# A minibinder against a Bacteroidales glycosyltransferase 2-like domain-containing protein

The starting design is a 93-residue minibinder whose four helices gather around the N-terminal helix of its target, a glycosyltransferase 2-like domain-containing protein from Bacteroidales.

Target sequence: MLKKLTTAIANYYYFLKGKIIPSHISNGKDIPIIINNFNRLTTLIQLTDSLTSRGYTRIYILDNASTYPPLLEYYQTCPFTVFRLKENLGFKALWKSELKKKFCNDYYIYTDSDVIPIADCPDDFIDYFLKELKAHPFARKIGFSLRIDNLPDQYEHKQKVIDWEKQYYARPTENGLFRAPIDTTFALYRPHVGLSRSRSVEAYRTAYPYQAEHKPWYNDSKNLSEEESYYISHCSQITGWTSQSQKKEDQSS

Starting binder sequence: MPEVDPGDDDSPLAGDGDLIDIAEQLGIPMGIAPSDPELIEEKRKSFKDYIFSFMRRDDEDEEDTEEVKKRFPQNLRLMRYMMSDEDIKKALS

Modelled complex:
């Protein structure tokens, strides 16, 4: 009760703050895209390739103190600005770093580096996000729904992901969105908004063709890549989607 | 994929300055002359309408932690500025 009401008050607060402090952004291509990256090279390249092929140029990599040697070598020559943190600040790294003042005072996109728009996703999808966020004045953010209809049988948590993720499709809106919380899935944030763990936060997920894939859900859990094995063995937090047998085996050697 | 950070807040209203920041953004006096009375009444109606609309939604309830309960008196001060005591009682019922 009190948490839900507190969340509603905060949703209204961000709406008012946006009315009083004018935005300087009216176009999706002017919106900075901040990619939170930790020990991922392959999906980082796939994501940035997807974004650049669609004409987006304001792409920034927030590196969460990665140690993966091929990734560190890539950073030497990659065409994007890389902000290297001295320590891993977790999924809230943007708001715990000095980059908060740089990017969070107007519209911004924040995402994990392993969430990639599907091929059918229109090139101007960030303009669509901006339009829909403006049409939902009390929403803190708008972001992708994650595809769950094409997960491979080789992924050991396939059914667990489907059973969990289907809840985010349960509340369709008249505007063709789904009312659902968003964690670090690729999303457009209203100015000044940070990450909240509350499930009562007003946020919306987009429907097909505005969808993304969470690439770890497409792993063959019995034949993980060297990159994925490295990621799992150096992860400071075990999630419900990470192979527990692979993590323990890698750490015990 | 769900991730939980045990140290995270759900709102700027959890901080020491939350009420002051909100009051300033809404034009509520904090030792400064009030905003336009007609604008304030529009904001009060809009606030009330949103609060009741949001509270009627069939969302999964979250538990009230001790931290939420400790912070709520500050939020209640804002609610009392924006809503009548009768409407607050209804929103909490």
């Amino acid at each position: 009760m009190l948490k839900k009401l507190t969340t509603a008050i905060a949703n209204y607060y961000y709406f008012l703050k946006g009315k009083i402090i004018p935005s300087h952004i009216s176009n999706g291509k002017d919106i900075p895209i901040i990619i939170n990256n930790f020990n991922r090279l392959t999906t980082l390249i796939q994501l940035t390739d997807s974004l650049t092929s669609r004409g987006y140029t304001r792409i920034y990599i927030l590196d969460n103190a990665s140690t993966y040697p091929p990734l560190l070598e890539y950073y030497q020559t990659c065409p994007f600005t890389v902000f290297r943190l001295k320590e891993n600040l977790g999924f809230k790294a943007l708001w715990k770093s000095e980059l908060k003042k740089k990017f969070c005072n107007d519209y911004y996109i924040y995402t994990d580096s392993d969430v990639i728009p599907i091929a059918d996703c229109p090139d101007d999808f960030i303009d669509y996000f901006l339009k829909e966020l403006k049409a939902h004045p009390f929403a803190r953010k708008i972001g992708f729904s994650l595809r769950i209809d094409n997960l491979p049988d080789q992924y050991e948590h396939k059914q667990k992901v489907i059973d969990w993720e289907k809840q985010y499709y349960a509340r369709p809106t008249e505007n063709g969105l789904f009312r659902a919380p968003i964690d670090t899935t690729f999303a457009l944030y209203r100015p000044h908004v940070g990450l909240s763990r509350s499930r009562s936060v007003e946020a919306y997920r987009t429907a097909y063709p505005y969808q993304a894939e969470h690439k770890p859900w497409y792993n063959d859990s019995k034949n993980l890549s060297e990159e994925e094995s490295y990621y799992i063995s150096h992860c400071s937090q075990i999630t419900g989607w990470t192979s527990q047998s692979q993590k323990k085996e890698d750490q015990s050697s | 994929m769900p991730e939980v950070d045990p140290g995270d807040d759900d709102s700027p209203l959890a901080g020491d300055g939350d009420l002051i920041d909100i009051a300033e953004q809404l034009g509520i006096p904090m030792g400064i002359a009030p905003s336009d009375p007609e604008l304030i009444e529009e904001k009060r109606k809009s606030f009330k309408d949103y609060i009741f609309s949001f509270m009627r939604r069939d969302d999964e309830d979250e538990e009230d932690t001790e931290e939420v309960k400790k912070r709520f008196p500050q939020n209640l001060r804002l609610m009392r500025y924006m809503m009548s005591d009768e409407d607050i009682k209804k929103a909490l019922s």

The binder's second helix lays Phe47, Tyr50, Ile51, Phe54 and Met55 along target Lys4, Leu5, Ala8, Ile9 and Tyr12, while its third covers target Leu2, Leu5 and Ile9. The acidic loop between them pairs with target Arg171, Arg179 and Arg199. All structures and binding effects here are computed, so experiments might show otherwise.

## Lys43Thr

Binder Lys43, in the second helix, hydrogen-bonds through its backbone to target Tyr12. Under Lys43Thr, predicted affinity moves upward from the start, and the replacement is kept. Threonine preserves the bond and also rests against target Leu16, which probably suits its methyl group better than a charged chain.

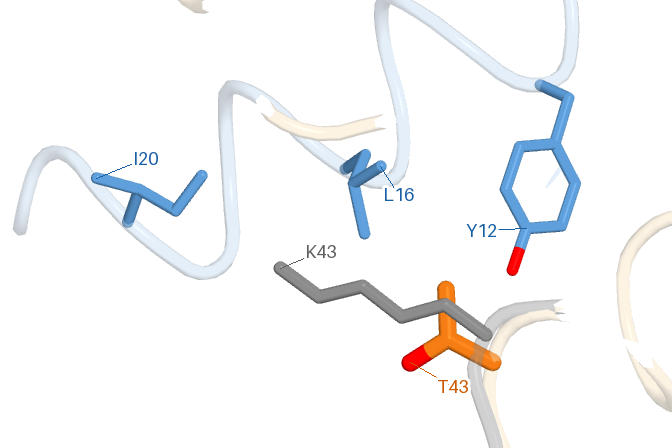
Lys43Thr beside target Tyr12, Leu16 and Ile20, with the old side chain gray, the new one orange and target residues blue. Dashes in these pictures mark polar contacts in a single prediction; some don't hold up in repeat predictions, and the text doesn't count them.

## Phe54Leu/Phe72Tyr/Leu92Trp

Binder Phe54 lies against target Lys4, Ala8 and Ser200, binder Phe72 against target Leu2 and Leu5, and binder Leu92 against that same Leu5. Once these replacements are in the sequence, affinity is expected to be far lower, and they are dropped. No reliable bound arrangement emerges. Losing a ring or crowding the target helix could be responsible, but the three effects cannot be separated.

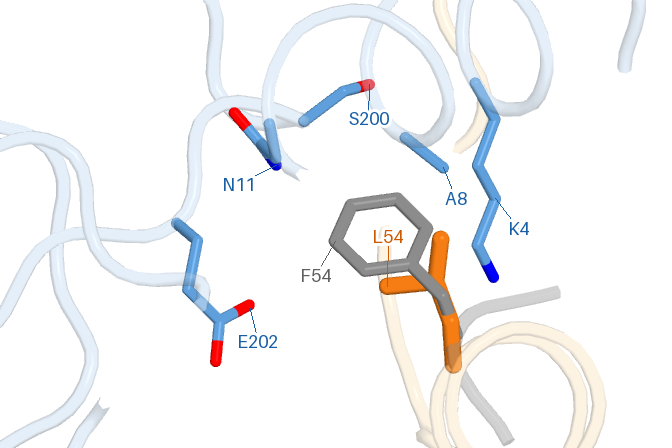
Phe54Leu with target Lys4, Ala8, Asn11, Ser200 and Glu202.

## Asp5Lys

Binder Asp5, in the N-terminal loop, has no stable partner at this point. The complex bearing Asp5Lys is predicted to be about as tight as with the best design so far, so aspartate stays. The lysine only grazes target Arg197, probably too little to matter, and binder Glu62 loses its bond to the backbone of target Ser200.

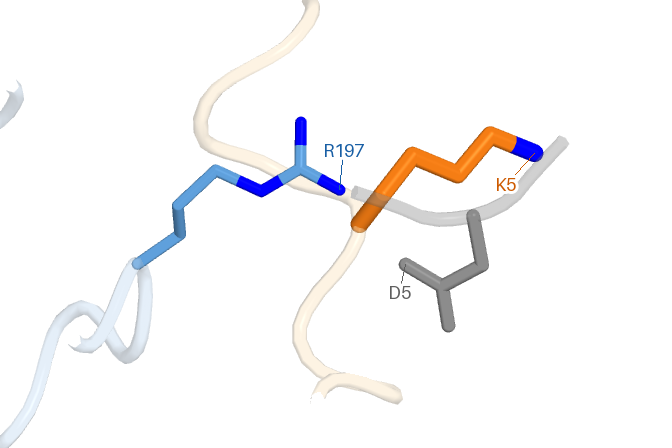
Asp5Lys near target Arg197, with the old binder laid onto the new pose.

## Pro2Ile

Binder Pro2 likewise has no lasting hold on the target. Relative to the best design so far, Pro2Ile seems to leave modelled complex formation unaffected, and it is not kept. Isoleucine finds no partner either, and a salt bridge between binder Asp5 and target Lys92 appears without evident benefit.

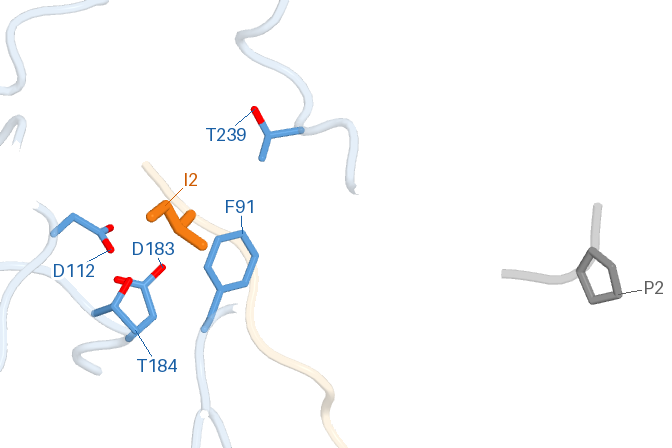
Pro2Ile near target Phe91, Asp112 and Asp183, with the old binder overlaid on the new pose.

## Gln25Phe

Binder Gln25, in the first helix, makes no consistent target contact. Under Gln25Phe, computed affinity rises, giving a new best design so far. The ring settles against target Ile9, Tyr12, Tyr13 and Leu16, and covering this hydrophobic patch plausibly explains the gain. The binder also shifts, so its Gly17 backbone bonds to target Tyr14, Arg140 and Leu195, while its Ile22 leaves target Tyr13 and its Leu92 leaves target Leu5.

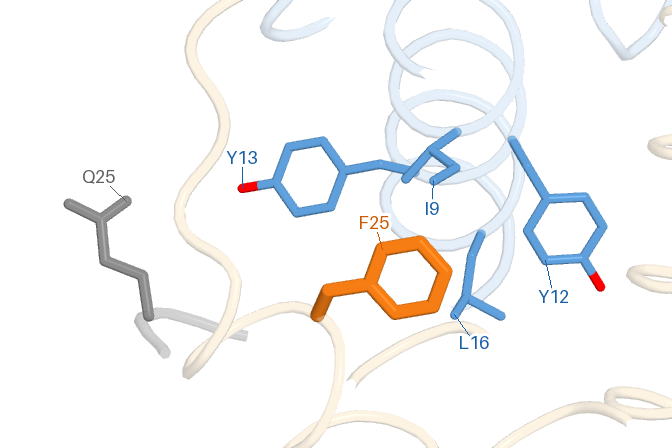
Gln25Phe with target Ile9, Tyr12, Tyr13 and Leu16, the old binder superposed on the new pose.

## Glu3Asp

Binder Glu3, in the N-terminal loop, has no settled contact. With Glu3Asp in the sequence, expected affinity is essentially unchanged, and glutamate stays. The aspartate hydrogen-bonds to target His214 but approaches the like charges of target Asp112 and Asp114, effects that may cancel.

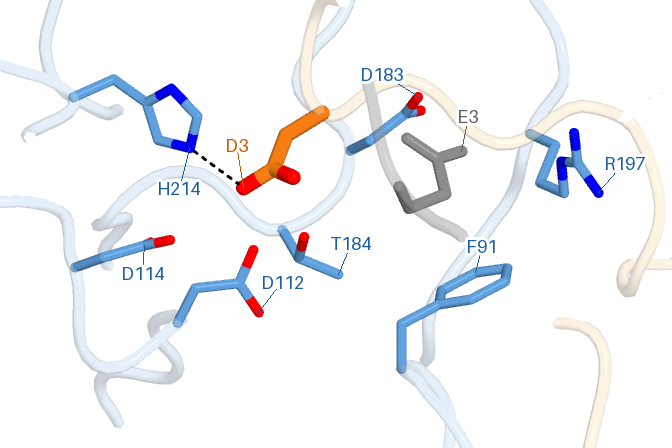
Glu3Asp with target Asp112, Asp114 and His214.

## Asp5Lys with Phe25 present

Binder Asp5 now brushes target Phe91. The modelled complex bearing Asp5Lys is likely no different in strength from the best design so far, which stands. The pose shifts and the lysine holds nothing steadily, suggesting that charge matters little here.

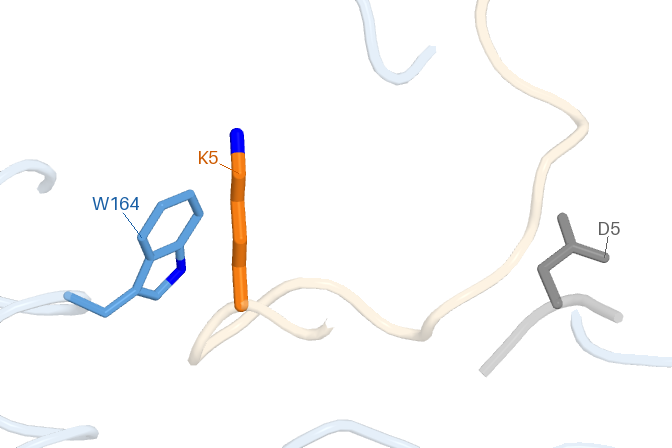
Asp5Lys near target Trp164, with the old binder laid onto the new pose.

## Glu24Asp/Thr43Tyr/Thr65Ser

Binder Glu24 leans on and hydrogen-bonds to target Tyr13 and forms a salt bridge with target Lys17. Binder Thr43 touches target Tyr12 and Leu16, while the binder's loop residue Thr65 has no regular partner. Relative to the best design so far, the trio is predicted to favor complex formation, and all three are carried forward.

Asp24 keeps the glutamate's interactions, and Ser65 remains unengaged. Tyr43 retains the backbone bond to target Tyr12 and the contact with Leu16, but no longer packs against Tyr12. As the binder resettles, its Phe54 reaches target Thr7 and its Glu62 loses a bond to target Ser200. The overall fit may be better, but the contacts do not single out a cause.

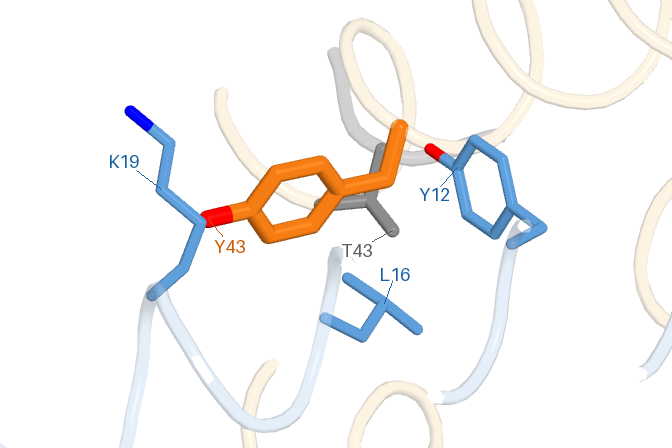
Thr43Tyr with target Tyr12, Leu16 and Lys19.

## Glu3Leu

Binder Glu3 still lacks a steady partner. Under Glu3Leu, predicted affinity hardly moves, and the replacement is set aside. Leucine merely skims target Trp164 and Asp183, presumably burying too little surface to help.

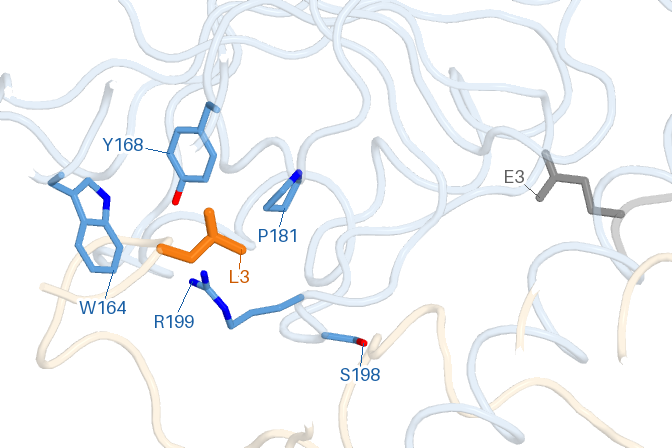
Glu3Leu near target Trp164, Tyr168 and Pro181, with the old binder overlaid on the new pose.

## Gly15Ile/Ile51Leu/Leu78Met

Binder Gly15, in a loop, grazes target Leu195. On the helices, binder Ile51 meets target Leu5 and Ala8, and binder Leu78 meets target Ile9. Once all three are replaced, affinity is expected to be lower, so the set is rejected.

Ile15 gains target Tyr14, but Leu51 loses target Ala8 and Met78 scarcely reaches target Ile9. In the shifted pose, binder Gly17 and Asp24 lose their respective bonds to target Leu195 and Tyr13. Looser helix packing or a less pliable loop could each contribute.

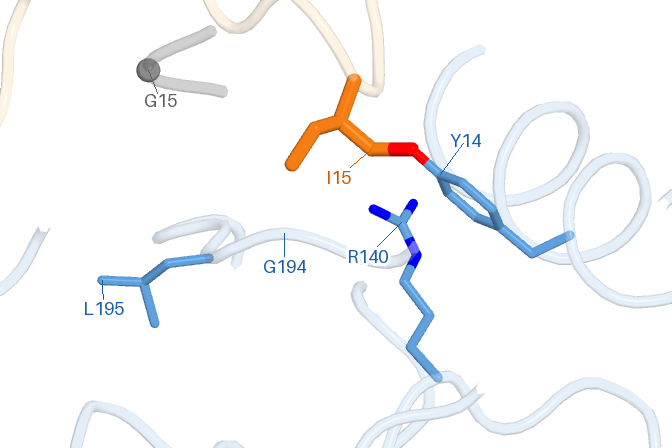
Gly15Ile with target Tyr14, Arg140 and Leu195, the old binder superposed on the new pose.

## Ala14Asp

Binder Ala14, also in the loop, lightly touches target Trp95 and Lys100. The complex bearing Ala14Asp is predicted to be about as tight as before, and alanine stays. The pose shifts, the new residue's backbone bonds to target Lys92, and binder Pro2 meets target Trp164. These peripheral contacts apparently add little.

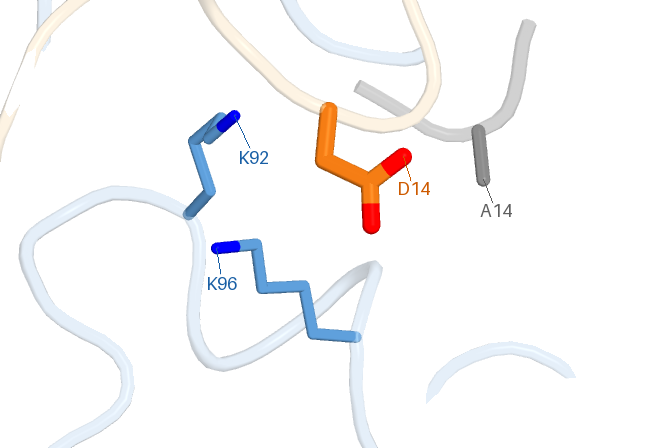
Ala14Asp near target Lys92 and Lys96, with the old binder laid onto the new pose.

## Glu3Gln

This step removes the charge from the unengaged binder Glu3. Against the best design so far, Glu3Gln seems to leave computed binding unaffected, and it is not adopted. Glutamine rests on target Trp241, and the backbone of binder Ser11 bonds to target Arg197. With acidic, hydrophobic and neutral polar residues faring alike, this position looks permissive.

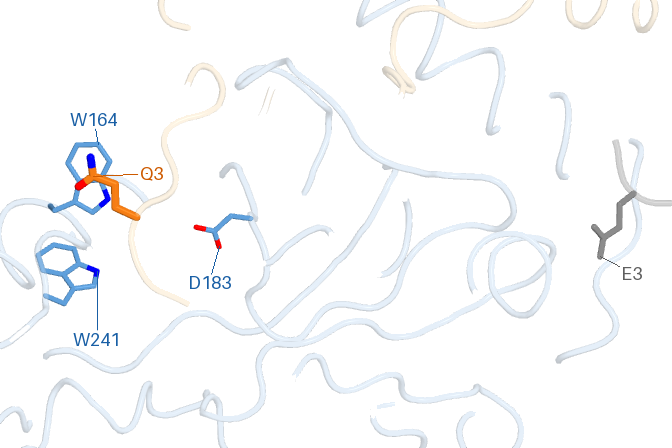
Glu3Gln near target Trp164, Asp183 and Trp241, with the old binder overlaid on the new pose.

## Phe47Leu

Binder Phe47, in the second helix, spans target Ile9 and Tyr12. Under Phe47Leu, predicted affinity moves downward, so phenylalanine stays. Leucine reaches only Tyr12. The binder shifts, bringing its Ile28 against target Tyr13 and Lys17 but breaking hydrogen bonds made by its Gly17 and Asp24. The ring's reach probably helps seat the wider interface.

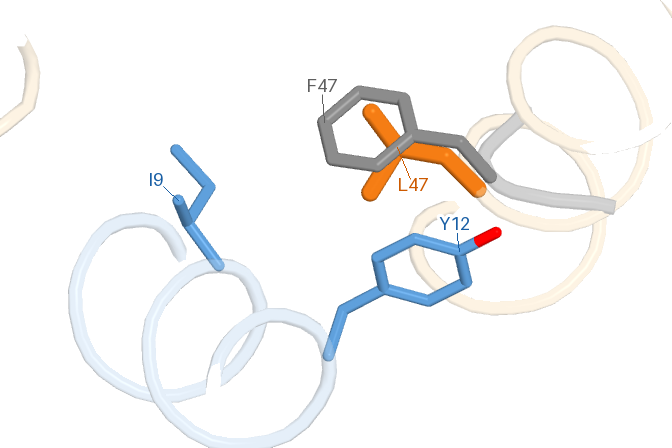
Phe47Leu with target Ile9 and Tyr12.

## Met79Phe

Binder Met79, in the third helix, sits against target Leu5 and Ile9. Once Met79Phe is in the sequence, expected affinity is far lower, and methionine is retained. The ring touches the same pair, but the pose moves. Despite some new packing elsewhere, binder Gly17 loses its bonds to target Tyr14 and Leu195, and binder Asp18 its salt bridge to target Arg140. A rigid ring may lever the binder out of place where flexible methionine fits.

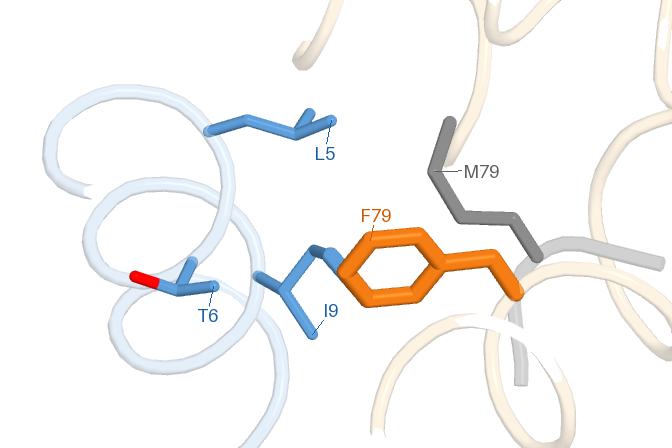
Met79Phe with target Leu5, Thr6 and Ile9.

## Glu62Asp

Binder Glu62, in the acidic loop, lies against target Lys3, Ser198 and Arg199, bonding to the serine and the arginine's backbone. The modelled complex bearing Glu62Asp is likely no tighter or looser, so glutamate stays. The shorter acid keeps the Lys3 contact and the Ser198 bond, suggesting that reaching Arg199 is dispensable.

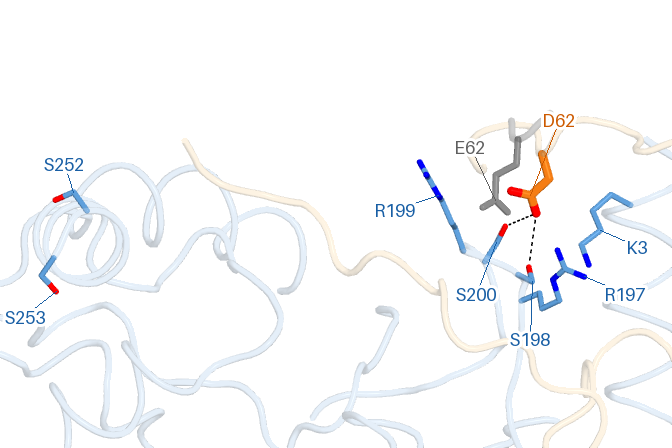
Glu62Asp with target Lys3, Ser198, Arg199 and Ser200.

## Asp9Tyr/Arg57Asn/Lys69Met

Binder Asp9 and Lys69 just brush target Lys96 and Leu2, respectively. Binder Arg57 forms a salt bridge with target Glu202, lies against the like-charged target Arg179, and bonds through its backbone to target Lys4. Relative to the best design so far, these replacements are predicted to strongly disfavor complex formation, and they are discarded.

Asn57 keeps only the backbone bond, while Tyr9 lands on target Leu2 and Met69 on target Thr6. The binder shifts, losing its Gly17 bonds and its Asp18 salt bridge. Either the missing arginine or competing hydrophobic contacts might be responsible.

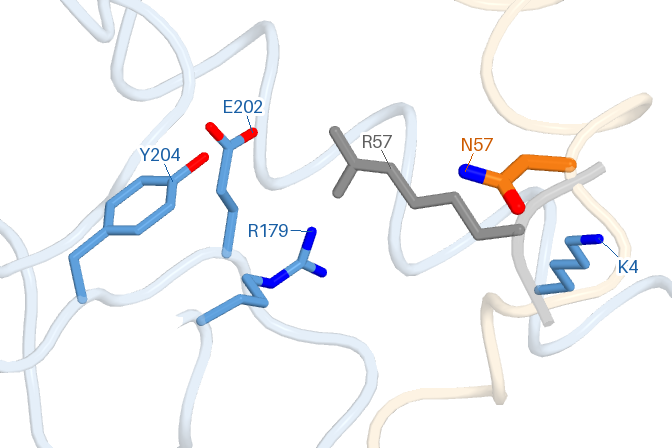
Arg57Asn with target Lys4, Arg179, Glu202 and Tyr204.

## The design bearing Glu24Asp/Gln25Phe/Lys43Tyr/Thr65Ser

The best design overall carries these four replacements. Its interface is confidently modelled, and its predicted binding is far better than the starting design's.

Final binder sequence: MPEVDPGDDDSPLAGDGDLIDIADFLGIPMGIAPSDPELIEEYRKSFKDYIFSFMRRDDEDEEDSEEVKKRFPQNLRLMRYMMSDEDIKKALS

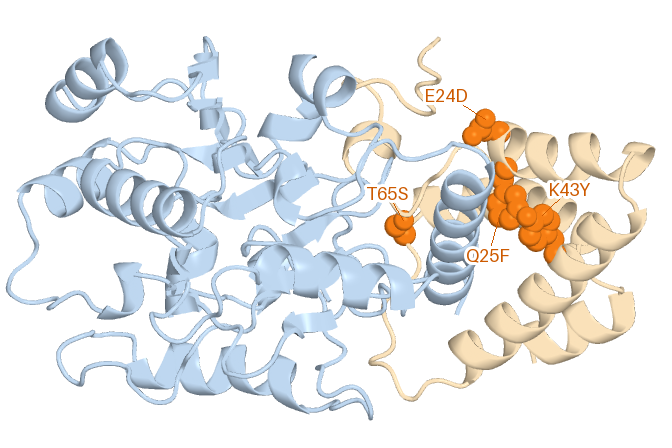
The whole final complex, with the target pale blue, the binder pale orange and side chains that differ from the start as orange spheres.

## What this target wants from a binder

The predictions favor a closely fitted hydrophobic cradle around the target's N-terminal helix. The clearest preferences are phenylalanine at binder positions 25 and 47, covering target Ile9 and Tyr12, and flexible methionine at 79. Threonine or tyrosine at binder position 43 can cover target Leu16. Binder Tyr50, Ile51, Phe54, Met55, Phe72 and Leu78 complete the cradle, although none was tested alone.

Polar contacts line the rim in the favored pose: a binder acid at 24 for target Lys17, binder Asp18 for target Arg140, binder Arg57 for target Glu202, and binder Asp59 for target Arg171 and Arg179. Either acid serves at binder position 62, and the replacements tried at 2, 3, 5 and 14 make little difference.

The predictions argue against shrinking binder Phe47, putting a rigid ring at 79, or disturbing the backbone bond between binder Gly17 and target Leu195, whose loss repeatedly accompanies weaker computed binding.